# Mutating a minibinder against a gamma-glutamylcyclotransferase family protein

How can a small protein grip a surface that mixes charged and oily groups? This site, on a gamma-glutamylcyclotransferase family protein from Chromatiales, presents several arginines alongside acidic residues, leucines and tyrosines. A binder must cover the hydrophobic parts without depriving polar groups of partners.

Target sequence: MPLKQRVFVYGTLRAGGSNHRLLTAGRCLGTHWTEPRYTMLDCGAYPGVVMGGTHAIHGEVYQVTPRIMAQLDRLEDYPRSYDRSLLETPWGGAWIYIFRPGAMCLPTIPGGDWMRRR

Starting binder, 67 residues: MSKAEVRGLTVPELAERLRRLFARLYRKYRREVRERYPGEDDPEVIEAITRKMTLKEFRLIKRRLLQ

Co-folded model of the target and the binder:
């Protein structure tokens, strides 16, 4: 059974993002646009993607160790602040972190690309 | 800091109060991260988690103060 996992990152963990250094020991497999089944929300300093809506989400897929995956779960406060779901990518299934907005009403980023949100 | 206190502030005074709030929240969450994850010894991971926890609460407080 493989010990490696894949993660799709769409926010501060992307190359050039403020938390990308948590992925330096992982292997970038490439960039990917999801199917247009999501909504990207603007949480200020970071994004949150929720299920439902019409946004395709732009991100990057990394192959990571269980240690890196555990560190990402801590960063995202899984499963409280973010849950995770499986997403098909050209490299196989990958985890995507799904934001839990609760009762918050947050602006959307309709382009689905945190790095080009300006 | 309360909504009433914010109403009387100039922009520089508000910025300073928000900076102090952020610093206080950061110290709180750094202690919590060290307690919650005592086996984590990578300072960059500790910093990333601390900053994210801090930003989450800071945004909620700032929103309530400025509505």
């Amino acid at each position: 059974m493989p010990l490696k996992q894949r993660v799709f990152v769409y926010g501060t963990l992307r190359a050039g993002g403020s938390n990308h250094r948590l992925l330096t020991a992982g292997r970038c497999l490439g960039t990917h646009w999801t199917e247009p089944r999501y909504t990207m929300l603007d949480c200020g300093a970071y994004p949150g993607v929720v299920m439902g809506g019409t946004h395709a989400i732009h991100g990057e897929v990394y192959q990571v160790t269980p240690r890196i995956m555990a560190q990402l779960d801590r960063l995202e406060d899984y499963p409280r602040s973010y849950d995770r779901s499986l997403l098909e990518t050209p490299w196989g299934g990958a985890w995507i972190y799904i934001f839990r907005p609760g009762a918050m009403c947050l602006p959307t980023i309709p382009g689905g690309d945190w790095m080009r949100r300006r | 800091m309360s909504k009433a206190e914010v109403r009387g502030l100039t922009v520089p005074e508000l910025a300073e109060r928000l900076r102090r709030l952020f610093a206080r929240l950061y110290r709180k969450y750094r202690r919590e991260v060290r307690e919650r994850y005592p086996g984590e010894d990578d300072p960059e991971v500790i910093e990333a988690i601390t900053r994210k926890m801090t930003l989450k609460e800071f945004r909620l407080i700032k929103r309530r103060l400025l509505q």

All structures and binding outcomes here are computational predictions, with no assay behind them. Each step mutates the baseline, the best binder so far.

## Step 1: Tyr37 to Gln and Leu55 to Ala

Q: What happens when loop residue Tyr37 becomes Gln and Leu55, in helix 2, becomes Ala?

A: Predicted affinity falls sharply. Originally, Tyr37 rests against target Arg74 and Leu55 against target Ala45; the variant cannot be placed reliably. Lost packing is a plausible cause, but neither mutation can be singled out.

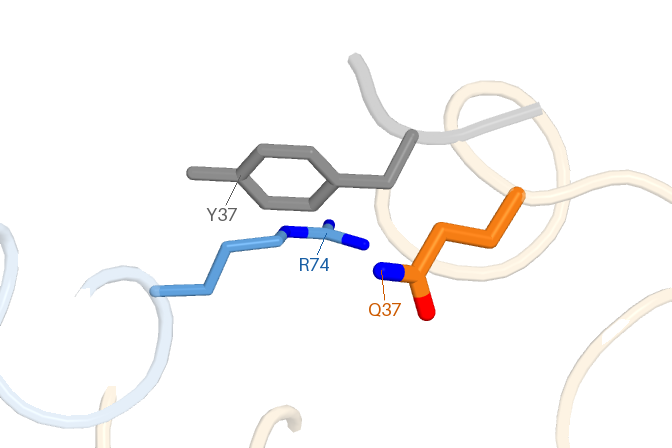
Tyr37 to Gln beside target Arg74, with the old side chain gray, the new one orange and target residues blue. Only one of the repeated predictions is pictured each time, with dashes for its possible hydrogen bonds; the description keeps to bonds found in a majority of the models.

## Step 2: Arg59 to Phe

Q: How does Phe compare with Arg59 in helix 2?

A: Predicted affinity rises, and this variant becomes the baseline. Arg59 packs against target Cys43 and hydrogen-bonds to its backbone, whereas Phe only grazes that residue. The contacts do not explain the gain, though removing a long, charged side chain may help.

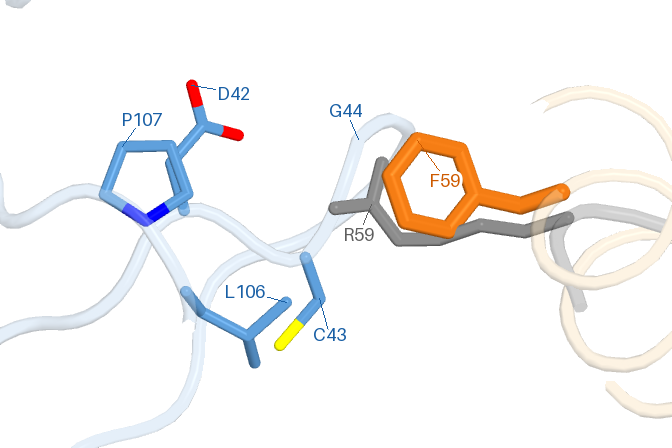
Arg59 to Phe near target Cys43, Gly44 and Leu106.

## Step 3: Glu40 to Leu

Q: What follows from changing Glu40, in the loop, to Leu?

A: The mutation is predicted to destabilize the complex greatly. Glu40 forms salt bridges with target Arg67 and Arg74 and a hydrogen bond with target Gln71. Leu merely leans on Arg74. Contacts also shift elsewhere, but the new ones apparently cannot replace this polar network.

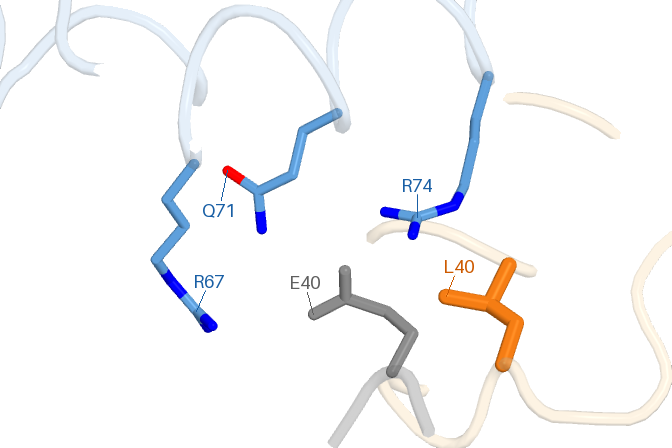
Glu40 to Leu with target Arg67, Gln71 and Arg74.

## Step 4: Ala48 to Val and Ile49 to Thr

Q: How does helix 2 respond to Val at 48 together with Thr at 49?

A: Predicted affinity falls steeply. In the baseline, Ala48 meets target Leu22 and Ile49 meets target Arg74; the variant has no dependable binding position. Added bulk, added polarity or both could be responsible.

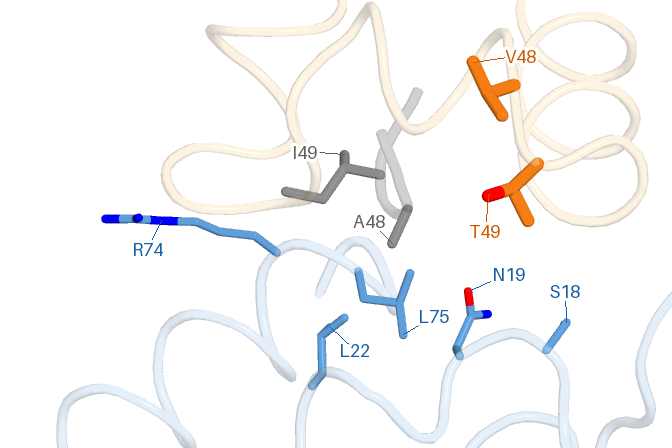
Ala48 to Val and Ile49 to Thr, overlaid on the baseline pose near target Leu22, Arg74 and Leu75.

## Step 5: Tyr37 to Lys

Q: What does Lys do in place of the loop's Tyr37?

A: It is predicted to destabilize the complex severely. Tyr lies against target Arg74, while the Lys variant's placement is uncertain. Exchanging a ring for a positive charge probably sacrifices packing and repels the arginine.

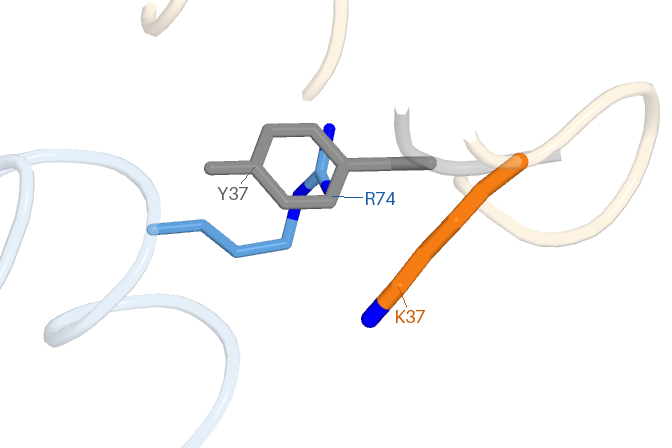
Tyr37 to Lys beside target Arg74.

## Step 6: Lys52 to Arg and Leu60 to Phe

Q: What is the effect of Lys52 to Arg with Leu60 to Phe, both in helix 2?

A: Predicted affinity rises substantially, and both mutations enter the baseline. Like Lys, Arg52 packs against target Tyr46 and Leu75 and pairs with target Glu76, but its broader guanidinium group also hydrogen-bonds to target Thr12. Leu60 brushes target Met104, whereas Phe60 makes no lasting contact. Binder Arg63 now reaches target Leu106. The added hydrogen bond is an appealing explanation, but this step cannot divide the credit.

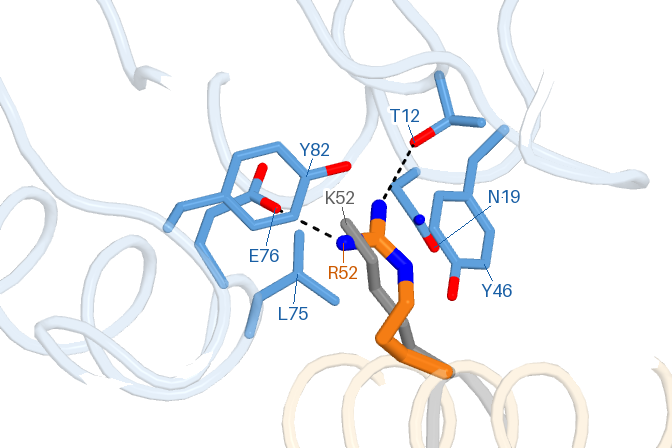
Lys52 to Arg among target Thr12, Tyr46, Leu75 and Glu76.

## Step 7: Arg52 to Phe

Q: How does an aromatic ring fare at position 52?

A: Predicted affinity falls heavily. Phe still packs against target Tyr46 and Leu75, but loses the bonds to target Thr12 and Glu76, and other contacts rearrange. Packing alone seems insufficient where these polar groups need a partner.

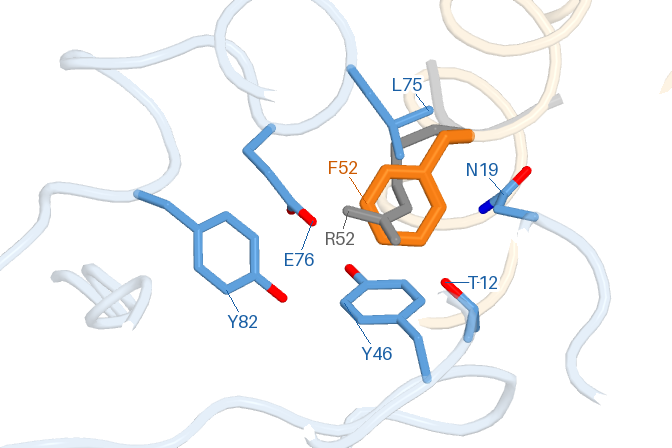
Arg52 to Phe among target Thr12, Tyr46, Leu75 and Glu76.

## Step 8: Ile49 to Val and Arg52 to Lys

Q: What happens in helix 2 when Ile49 becomes Val and Arg52 returns to Lys?

A: The pair is predicted to destabilize the complex. Val preserves the contact with target Arg74, and Lys keeps the packing and salt bridge, but the hydrogen bond to target Thr12 disappears. That loss may matter, although this step does not isolate it.

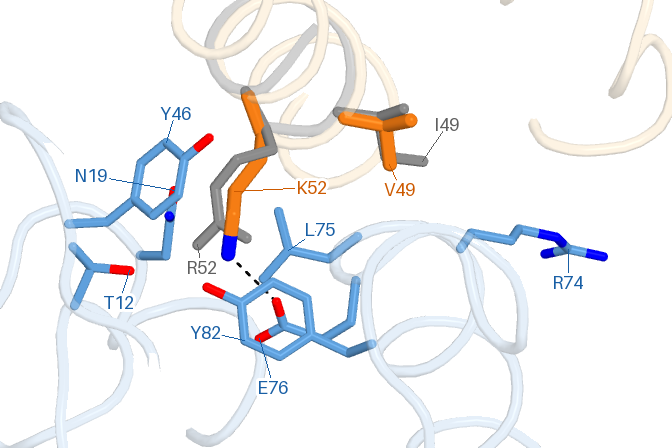
Ile49 to Val and Arg52 to Lys with target Thr12, Arg74 and Glu76.

## Step 9: Pro12 to Glu and Arg52 to Lys

Q: What if Arg52 to Lys is instead combined with Pro12 to Glu, in helix 1?

A: Predicted affinity falls markedly. Lys again lacks the bond to target Thr12. Neither Pro nor Glu at binder position 12 touches the target consistently, so the contacts leave unexplained why this drop exceeds the previous one.

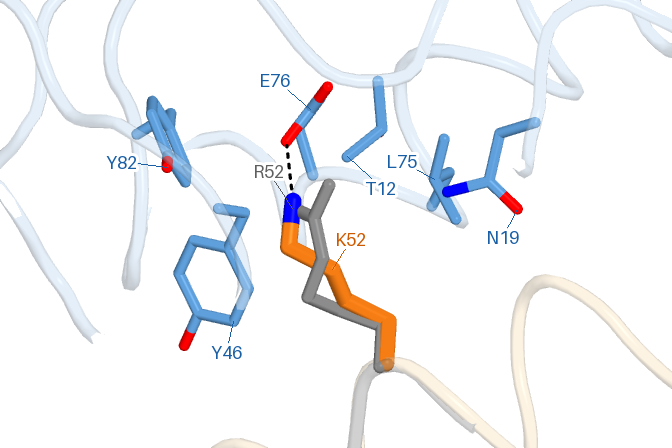
Arg52 to Lys near target Thr12, Tyr46 and Glu76.

## Step 10: Tyr37 to Trp

Q: How does Trp compare with Tyr37 in the loop?

A: Predicted affinity holds about steady, and the baseline keeps Tyr. Both rings pack against target Arg74, and binder Ile49 gains a contact with target Leu75. An aromatic face seems to suit the arginine, with no evident benefit from a larger one.

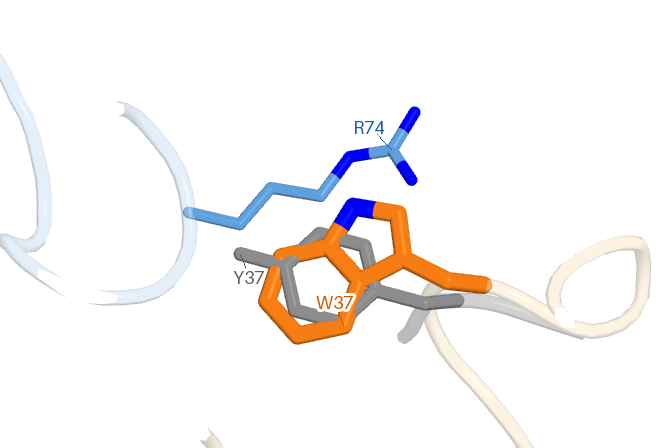
Tyr37 to Trp beside target Arg74.

## Step 11: Ile49 to Glu

Q: What results from placing Glu at position 49 of helix 2?

A: A large fall in predicted affinity results. Ile packs against target Arg74, but with Glu no trustworthy arrangement emerges. Although an acid could pair with arginine, this position probably needs nonpolar surface, and burying a charge is costly.

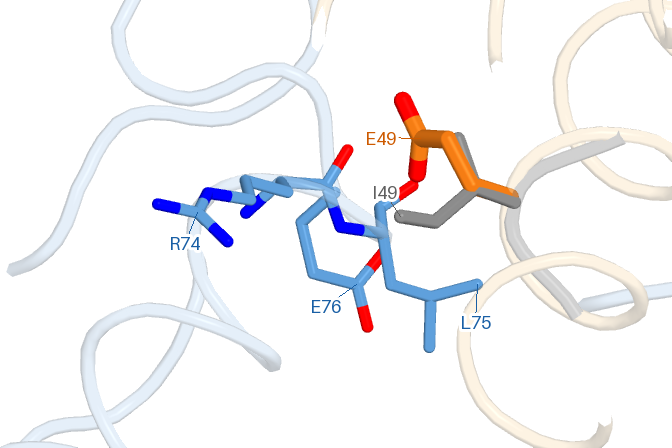
Ile49 to Glu, overlaid on the baseline pose near target Arg74, Leu75 and Glu76.

## Step 12: Phe59 to Asn

Q: What does a small amide do at position 59?

A: Predicted affinity is essentially unchanged, so Phe stays. In this baseline, Phe59 rests on target Gly44. Asn keeps that contact and hydrogen-bonds to the backbone of target Cys43 and Gly44. A ring is evidently optional, which suggests that the earlier gain comes from removing Arg.

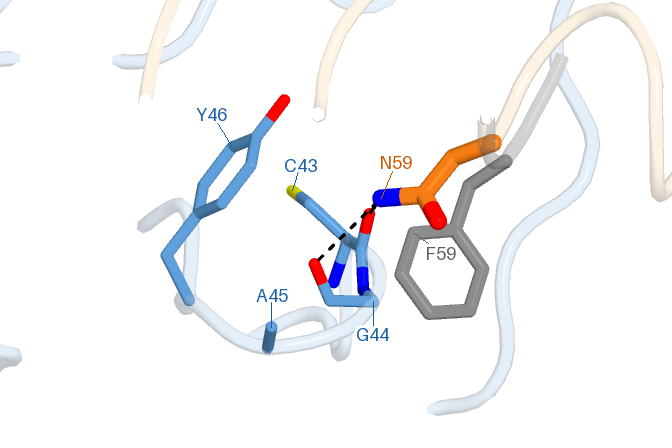
Phe59 to Asn beside target Cys43 and Gly44.

## Step 13: Ile49 to Asp

Q: How does Asp, the shorter acid, fare at position 49?

A: It is predicted to destabilize the complex strongly. Where Ile packs against target Arg74, Asp leaves the binder without a reliable placement. With both acids behaving alike, charge seems a likelier cause than length.

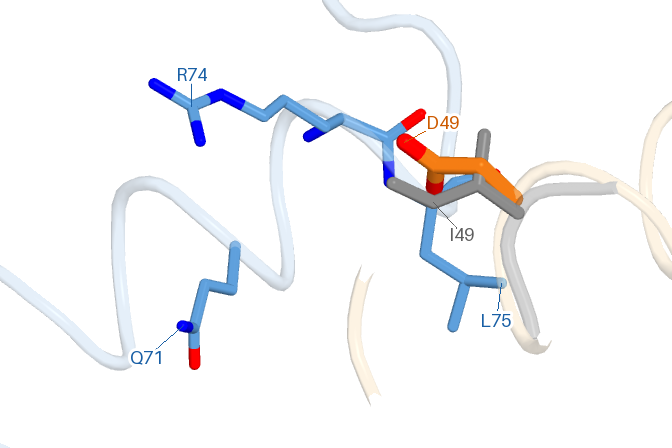
Ile49 to Asp, overlaid on the baseline pose near target Gln71, Arg74 and Leu75.

## Step 14: Val45 to Asn

Q: What happens when Val45, in helix 2, becomes Asn?

A: Predicted affinity falls a long way. Val packs against target Gln71, whereas Asn hydrogen-bonds to target Arg21. Binder Arg36 and Tyr37 gain bonds to target Asp77, but three contacts disappear: binder Glu40 with target Gln71, binder Ala48 with target Leu22, and binder Lys56 with target Ser81. The polar side chain may shift how the helix sits.

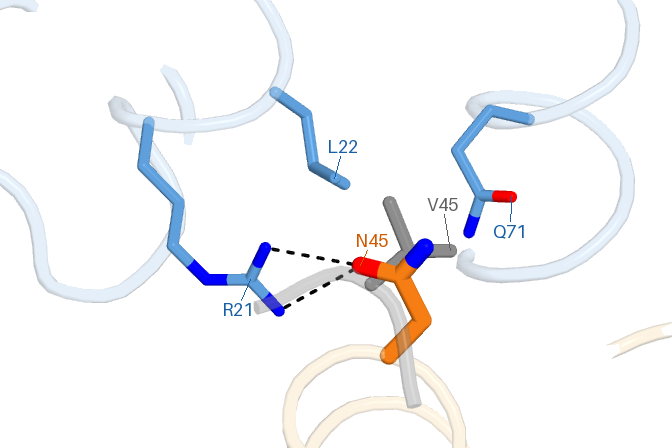
Val45 to Asn with target Arg21, Leu22 and Gln71.

## Step 15: Val45 to Ala

Q: And what does Ala do at position 45?

A: Predicted affinity hardly moves, and Val remains. Ala still packs against target Gln71, while binder Asp41 gains a salt bridge with target Arg67. Nonpolar character appears more important here than Val's extra bulk.

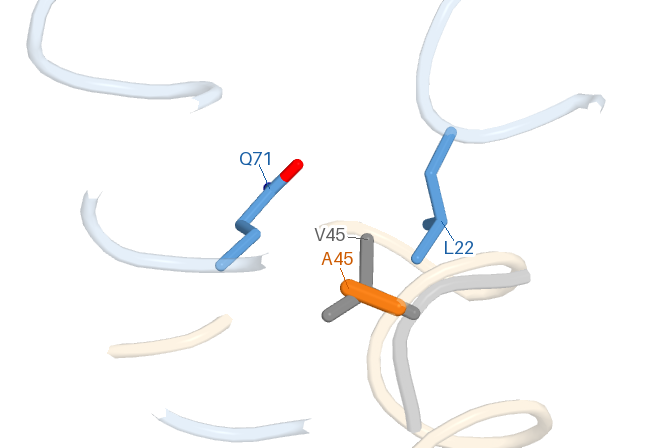
Val45 to Ala near target Leu22 and Gln71.

## Step 16: Ala48 to Val

Q: What is the effect of Ala48 to Val alone?

A: This mutation is predicted to destabilize the complex drastically. Ala sits against target Leu22, and the Val variant cannot be positioned with confidence. Its branched side chain probably crowds a tight spot. This could account for step 4, leaving the effect of Thr49 unknown.

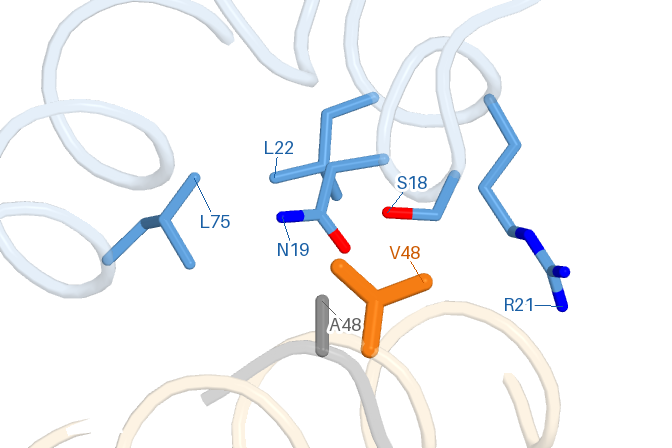
Ala48 to Val, overlaid on the baseline pose near target Asn19, Leu22 and Leu75.

## Step 17: Ile49 to Val

Q: What is the effect of Ile49 to Val alone?

A: Predicted affinity stays about level, and Ile is retained. Val also packs against target Arg74, though binder Glu40 loses its hydrogen bond to target Gln71. This tolerance points to Arg52 to Lys as the main cause of the decline in step 8.

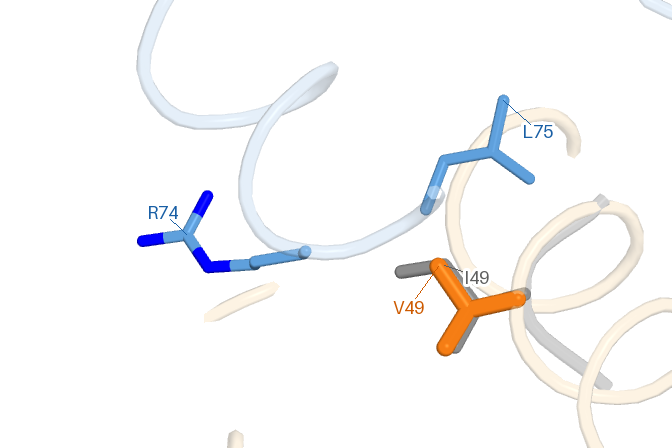
Ile49 to Val beside target Arg74 and Leu75.

## What this target wants

The best design comes from step 6 and carries Lys52 to Arg, Arg59 to Phe and Leu60 to Phe. Its interface is confidently modelled, and its predicted affinity is far above that of the starting binder.

Final binder: MSKAEVRGLTVPELAERLRRLFARLYRKYRREVRERYPGEDDPEVIEAITRRMTLKEFFFIKRRLLQ

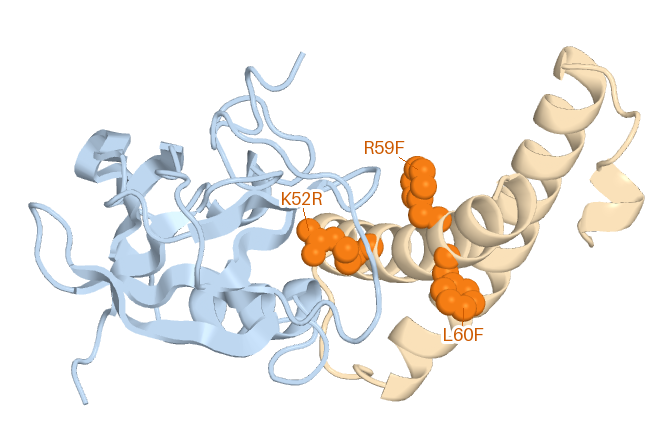
The final complex, with the target pale blue, the binder pale orange and the side chains that differ from the start as orange spheres.

The predictions favor Arg at binder position 52, where it combines packing with bonds to target Thr12 and Glu76. Around target Arg74, they favor an aromatic ring at 37, Glu at 40, and hydrophobic Ile or Val at 49. Binder position 48 does best with Ala against target Leu22, and 45 accepts Val or Ala. At 59, uncharged Phe and Asn serve about equally.

Binder Glu44, Leu55, Lys56 and Arg63 complete the interface, meeting target Arg21, Ala45, Ser81 and Leu106 respectively, but none is tested alone, and neither is Phe60.

The predictions argue against a positive charge at 37, acids at 49, extra bulk at 48, Asn at 45, and hydrophobic replacements for the charged residues at 40 and 52.